Minibinder mutations against a GIY-YIG nuclease family protein

Target, from Porphyromonas gingivalis (possibly one domain of the protein): MSERNHNILYFGIAKNLKERLEQELFAKGHGTFFRSLGALLGYRPEKGSLVGKKNQKNYNYRFPKRDEQKIIKWIINNLAVNWVELEEDALRSMEKCLIKKHLPLLNLSNNPAKIQIIEESREECIRIAKSEP

Starting binder, 64 residues: MSTPARSLADLDPDRRYPAWIELGEGEDVVWVSELFGLAPPAGFTPTPRERRDRRRLRRLLRRR

This is the structural model for those sequences.
């Protein structure tokens, strides 16, 4: 039996593997996977918590610290990771190919099977983060 | 391309390792706890909240 059951949640690319993993798995910075996972798991940021310049930083919100720790614990206890080293100039094309082939749950860009509840959850987080405290 | 090391501690600190990354649930991949040199997950005994969250994720994945 060579068939494997994998629940692929997300494909990402990294110019620096360690930095990207710390961003996305340990909330060190602003990770798209981390925010999308938190939104899907039902976490929401505080009102008025959007960080940075309004146009280029509309996605840069953070969950309250207590919730970040719960999301990190969930990741540690429930997820696995794999990576494949690839030359930097091939990363974007490979990412598009992998997303279209495997239709991962949490990738919205380049995903013909993207799911509305994921989009709605992310939009709700942005709406709350932009709102008045 | 060859598969990189199974722990971040095994990586050359002077290299950047451009890579694509796959995140998910599976048995033939590296657990995040192991990747960062932490204790392994406690025998995969999720809390009631985590169990509910896993079921939601699986239902969403089957929707495709």
């Amino acid at each position: 039996m060579s068939e494997r059951n994998h629940n692929i949640l997300y494909f990402g690319i990294a110019k620096n593997l360690k930095e990207r993993l710390e961003q996305e798995l340990f909330a060190k910075g602003h990770g798209t996977f981390f925010r999308s996972l938190g939104a899907l798991l039902g976490y929401r940021p505080e009102k008025g918590s959007l960080v940075g310049k309004k146009n280029q930083k509309n996605y840069n919100y953070r969950f309250p610290k207590r919730d970040e720790q719960k999301i990190i614990k969930w990741i540690i206890n429930n997820l696995a990771v794999n990576w494949v080293e690839l030359e930097e100039d091939a990363l974007r094309s490979m990412e598009k190919c992998l997303i279209k082939k495997h239709l991962p749950l949490l990738n919205l860009s380049n995903n013909p099977a993207k799911i509305q509840i994921i989009e709605e959850s992310r939009e709700e987080c942005i709406r709350i983060a932009k709102s008045e405290p | 391309m060859s598969t990189p090391a199974r722990s971040l501690a095994d990586l050359d600190p002077d290299r950047r390792y451009p890579a694509w990354i796959e995140l998910g649930e599976g048995e033939d991949v590296v657990w995040v706890s192991e990747l960062f040199g932490l204790a392994p997950p406690a025998g995969f005994t999720p809390t009631p909240r985590e169990r509910r969250d896993r079921r939601r994720l699986r239902r969403l994945l089957r929707r495709r």

The site combined strands, loops and helices. The binder's strand, residues 17–23, initially paired with target backbone around L9–A14 and N82–L86. Its first helix lay against target L25, F26 and I76, and its second against target L40, L41, W74 and L105. All structures and binding effects here were predicted by computer, not measured. Mutations always refer to the binder, and the starting design was the first lead.

1. In Y17Q/E27K/R63L, only Y17 had held a steady contact, packing and pairing backbones with target L17. The mutant was disfavored by the calculation and had no reliable pose. Glutamine may have covered that leucine less well than an aromatic ring.

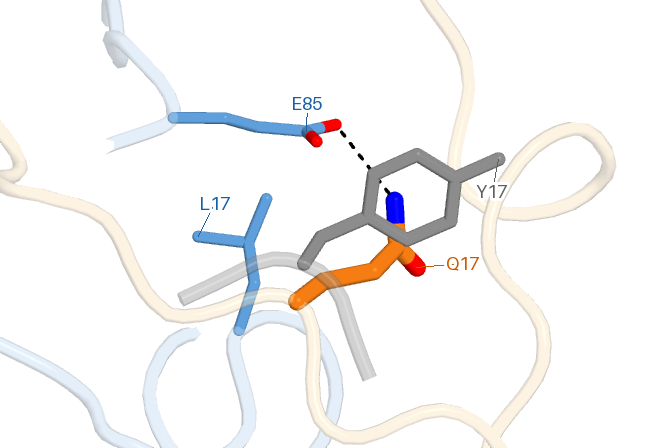
Y17Q near target L17 and E85, with the old side chain gray, the new one orange and target residues blue. The close-ups each come from a single predicted structure, whose polar contacts are dashed; the text counts only contacts that most of the models share.

2. E22Y/L23Y/E25S changed E22, against target I8 and F11; L23, among target Y10, L25, F33 and V81; and E25, hydrogen-bonded to target N7. It underperformed in silico, with no convincing placement. Adjacent tyrosines may have crowded the strand.

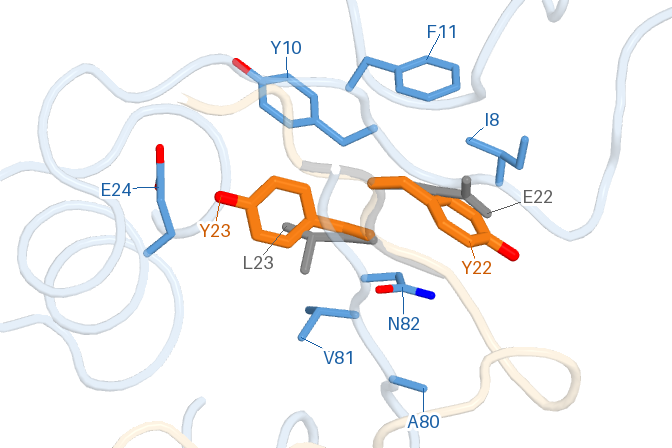
L23Y and E22Y with target I8, Y10, F11 and V81.

3. R16K/G24H/F36L replaced R16 beside target N16, G24 bonded to target A80's backbone, and F36 against target L21, E22, L25 and F26. The calculation favored it, and it became the current lead. K16 kept the arginine's contacts, H24 added packing on target I8 and A80, and L36 lay on target F26 and I76. The histidine's added surface may have helped, but its effect was not isolated.

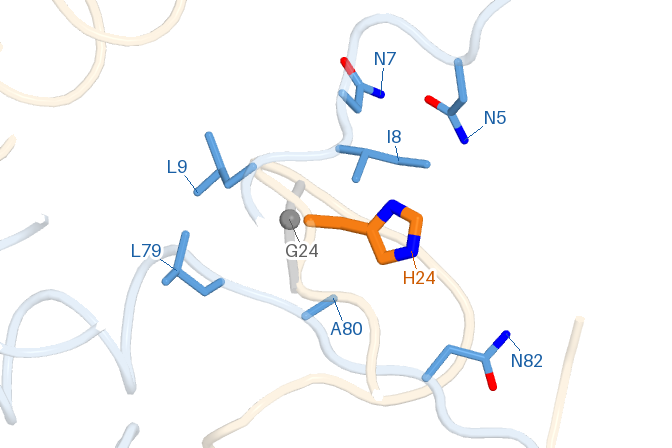
G24H with target N7, I8, A80 and N82.

4. R15L/V29H/L61F altered R15, salt-bridged to target E85; V29, on target N82; and L61, on target N7, L9 and L105. It underperformed the current lead in silico. F61 reached target R4, H6 and I8, but H29 only grazed the target and L15 made no steady contact. Losing the charge pair was a plausible cost.

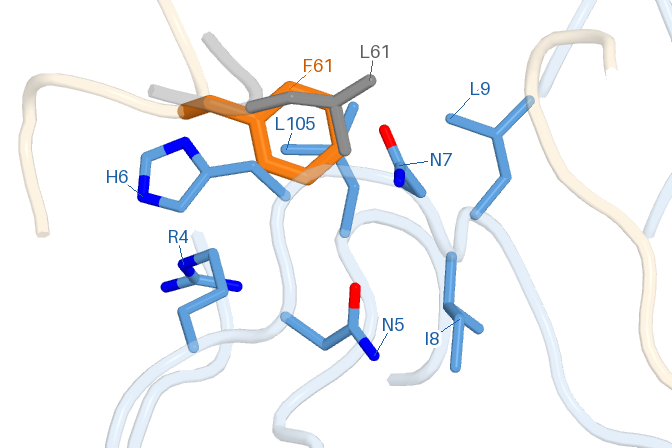
L61F with target R4, H6, I8, L9 and L105.

5. K16R/P18V/W20F changed K16 by target N16 and L17, P18 by target L86 and E88, and W20 on target F11, V84, L86, M94 and L98. The calculation rated it level with the current lead, which stayed. The strand slid: V18 paired with target V84, F20 paired with target N82, and R16 salt-bridged to target E88. These contacts may have offset the lost backbone bonds to target G12 and A14.

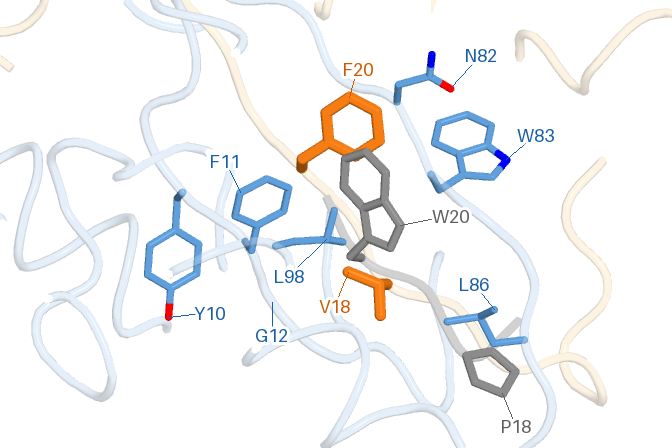
W20F and P18V with target F11, N82, W83 and L86, the old binder overlaid on the new pose.

6. W31D/F44N/R54Q replaced residues packing on target L79, N77 and N78, respectively. The result was disfavored by the calculation. None of the new side chains kept a steady contact, probably because these smaller, polar groups could not cover the same surface.

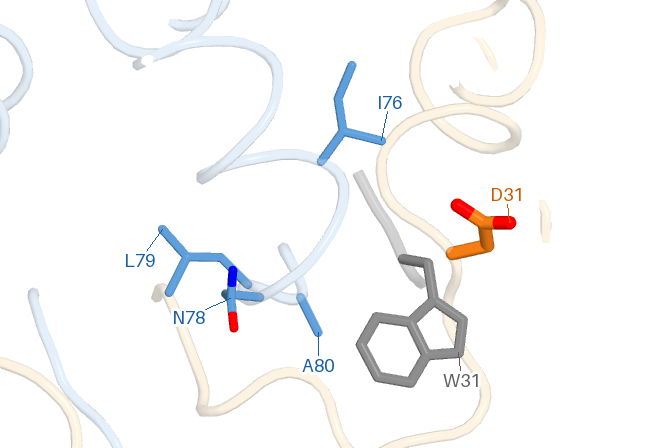
W31D with target I76, N78, L79 and A80.

7. L23S/H24G/E25D changed L23 in its hydrophobic pocket by target Y10 and F33, H24 on target I8 and A80, and E25 on target L9. It underperformed by a wide margin in silico, and its pose was uncertain. Serine would probably have left the pocket underfilled.

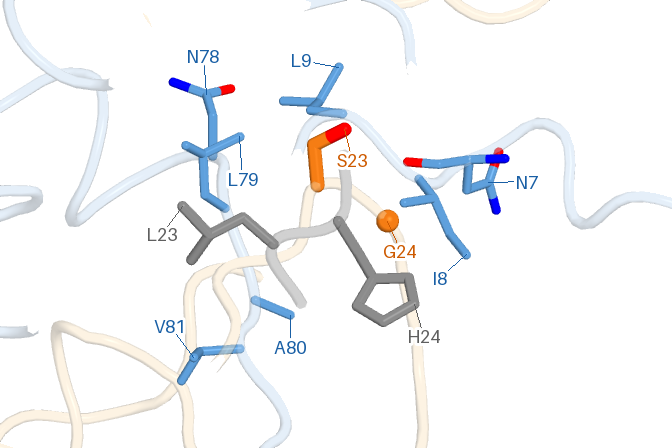
L23S and H24G with target I8, L9, A80 and V81, the mutant overlaid on the earlier design's pose.

8. Y17D/L36I/P41I replaced Y17 on target L17 and E85, L36 on target F26 and I76, and P41 on target N77. The calculation strongly disfavored it and found no dependable pose. Aspartate removed the ring and may also have been repelled by target E85.

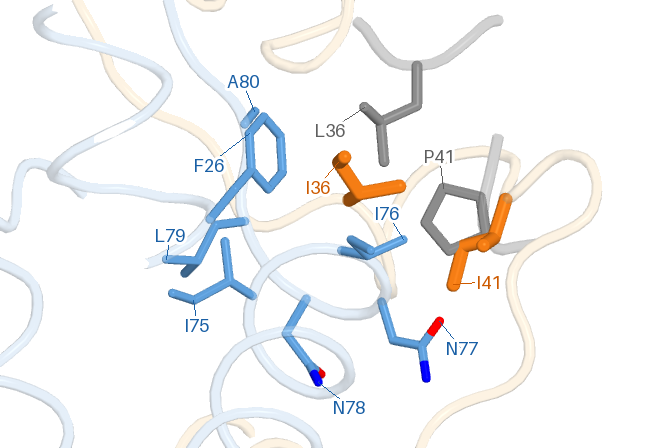
L36I and P41I with target F26, I76 and N77, the mutant overlaid on the earlier design's pose.

9. In A5S/L36V/L60I, A5 had grazed target W83, L36 had touched target F26 and I76, and L60 target L40 and L105. The mutant underperformed in silico. S5 made no steady contact, V36 kept only target F26, and I60 only target L40. The β-branched replacements probably lacked leucine's reach.

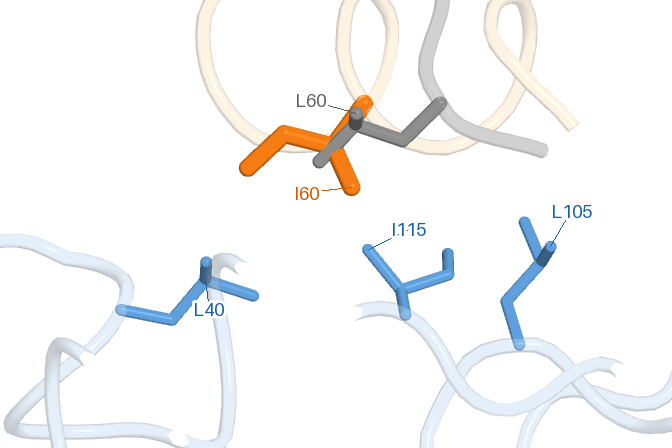
L60I with target L40, L105 and I115.

10. L23V/E25Q/L38I changed pocket residue L23, E25 by target N7 and L9, and L38, which brushed target I76. It was disfavored by the calculation. Q25 and I38 preserved the old contacts, while V23 lost target L25 and V81 and gained target L79. Valine perhaps filled the pocket less well.

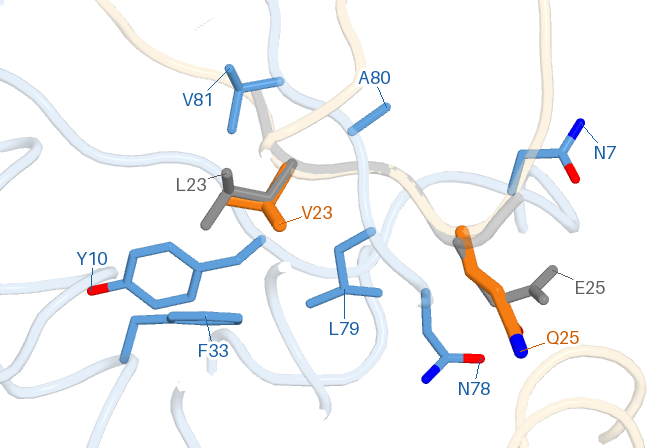
L23V and E25Q with target N7, Y10, F33, L79 and V81.

11. I21A/E50K/L60R replaced I21 on target L17, R20 and L21; E50 by target W74 and N77; and L60 on target L40 and L105. In silico it underperformed badly, with no trustworthy pose. Reduced strand packing, a charge reversal and an arginine among leucines could each have contributed.

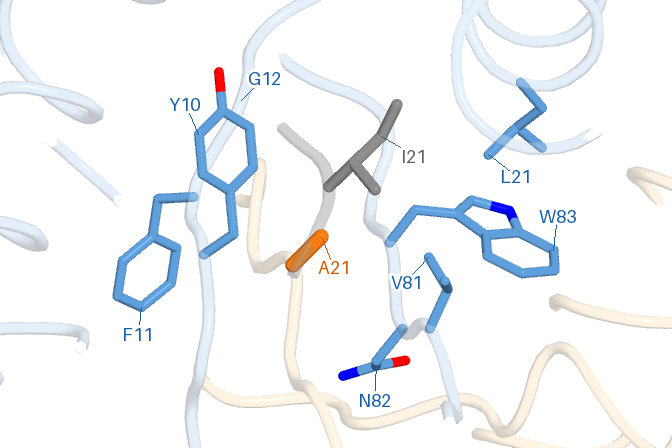
I21A with target Y10, F11, G12 and L21.

12. H24G/E25D/L36F changed H24 on target I8 and A80, E25 by target N7 and L9, and L36 on target F26 and I76. Strongly favored by the calculation, it became the current lead. The strand slipped by about two residues: G24 paired with target N78, D25 only grazed target N7, and binder R6 gained hydrogen bonds to target N82 and W83. F36 packed on target F26. The new alignment may explain the gain. H24G/E25D had also appeared in mutant 7, suggesting that S23, the absence of F36, or both had hurt there.

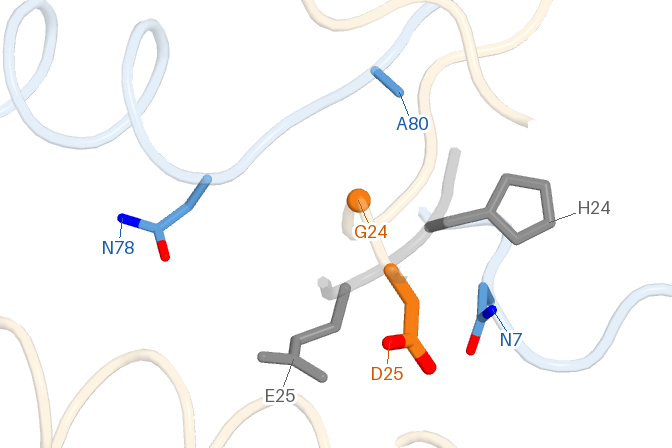
H24G and E25D with target N7, N78 and A80, the old binder overlaid on the new pose.

13. A19G/E22G/F44M replaced A19 by target G12, L17 and W83; E22 on target N7, I8 and A80; and F44 on target K73. It greatly underperformed the current lead in silico. The strand slid back, pairing G19 with target A14 and G22 with target N82, while M44 touched target N77. The glycines removed packing and probably loosened the strand.

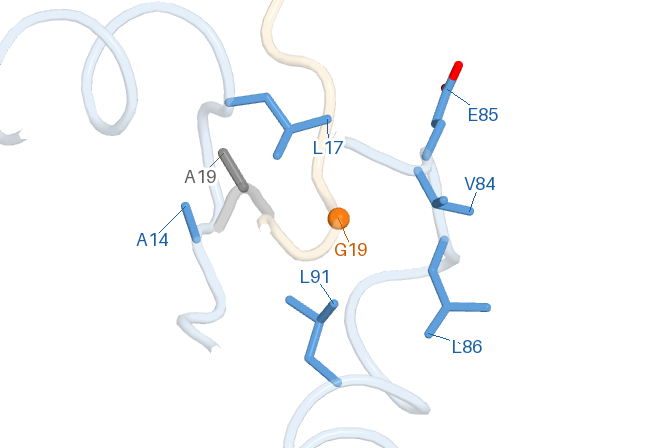
A19G with target A14, L17, V84 and E85, the old binder overlaid on the new pose.

14. Y17L/R58F changed Y17, now lying on target L17, W83 and E85, and R58, which brushed target N7. The calculation heavily disfavored the pair and could not place the binder with confidence. Every mutant lacking Y17 had fared poorly, suggesting that its ring mattered, though it was never changed alone.

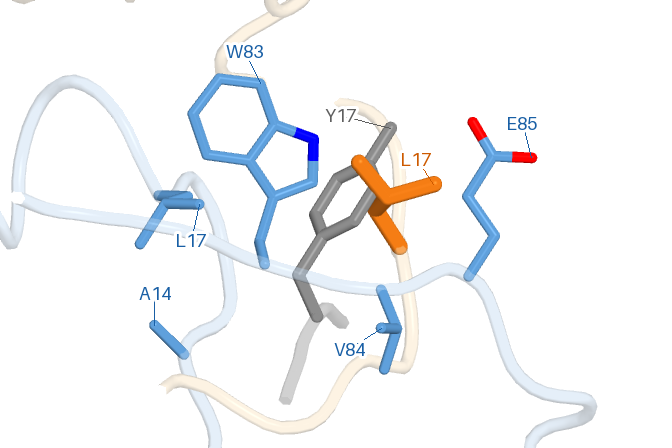
Y17L with target L17, W83 and E85, the mutant overlaid on the earlier design's pose.

15. E22I/L23Q/D53L altered E22 on target N7, I8 and A80; L23, now only backbone-bonded to target N7; and D53 on target L41 and W74. It underperformed severely in silico, without a reliable pose. The contacts did not reveal why.

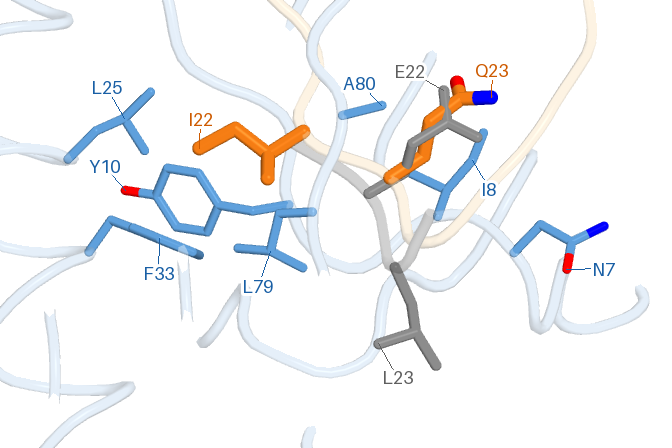
E22I and L23Q with target N7, I8, Y10 and A80.

16. P18V/F44Y replaced P18, on target F11, V84, L86 and L91, and F44, on target K73. It outperformed in silico and became the current lead. V18 stayed paired with target V84 and packed on target L86, L91 and M94, while Y44 added a hydrogen bond to target K73. Either could have helped: valine suits strands and has the backbone NH that proline lacks, and tyrosine adds a hydroxyl while keeping the ring.

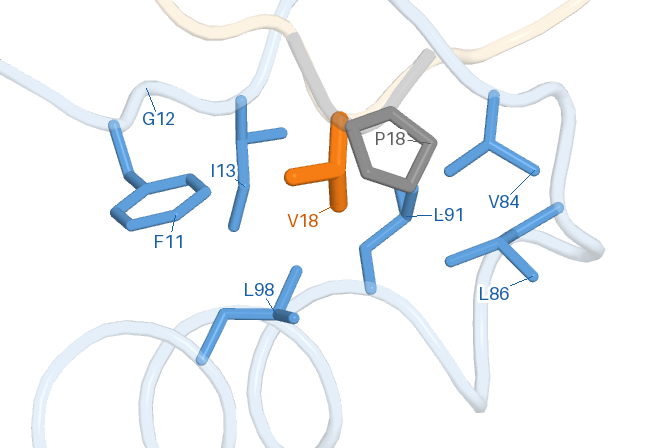
P18V with target F11, V84, L86 and L91.

17. L8Q/L11M changed L8, which grazed target L21, and L11, on target L17, K18 and W83. The calculation showed no clear preference, so the current lead stayed. M11 additionally reached target L21, Q8 brushed target K18, and binder A19 lost its packing on target L17. This edge seemed tolerant of such changes.

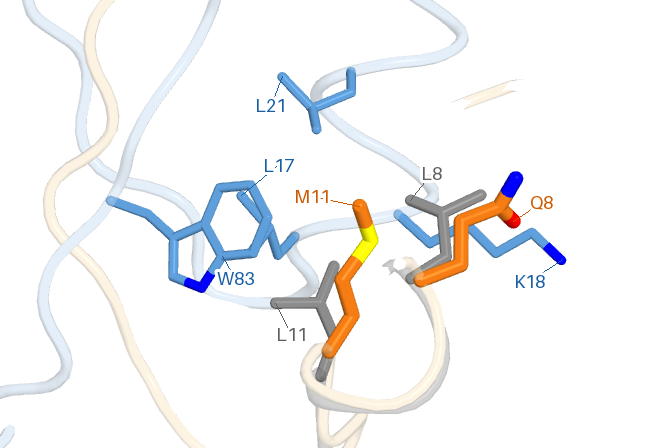
L11M and L8Q with target L17, K18, L21 and W83.

The best design was mutant 16, which carried R16K/P18V/E25D/F44Y relative to the start. It far outperformed the starting binder in silico and had a confidently predicted interface.

Final binder: MSTPARSLADLDPDRKYVAWIELGDGEDVVWVSELFGLAPPAGYTPTPRERRDRRRLRRLLRRR

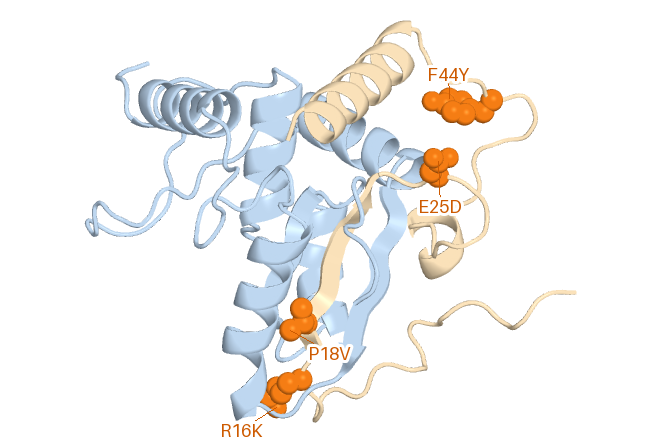
The final complex, with the target pale blue, the binder pale orange and side chains differing from the start as orange spheres.

The predictions favored a binder strand paired with target backbone on both sides and furnished with hydrophobic side chains: Y17 over target L17 and W83, V18 against target L86, L91 and M94, W20 by target I8 and F11, and I21 on target F33 and L79. Around it, the preferred design had aromatics at binder 31, 36 and 44, valine at 32 near target L25 and I75, and leucines at 57 and 60 against target L40. Its polar contacts included R15 with target E85, Y44 and E50 with target K73, and R54 with target N78. Glycine at 24 with aspartate at 25 accompanied the favored alignment.

The calculations disfavored mutants that replaced Y17 or L23, put glycines within the strand, shortened hydrophobic side chains at 21 or 36, or exchanged packing residues for small polar ones. Because mutations always came in groups, these preferences for individual positions remained inferences.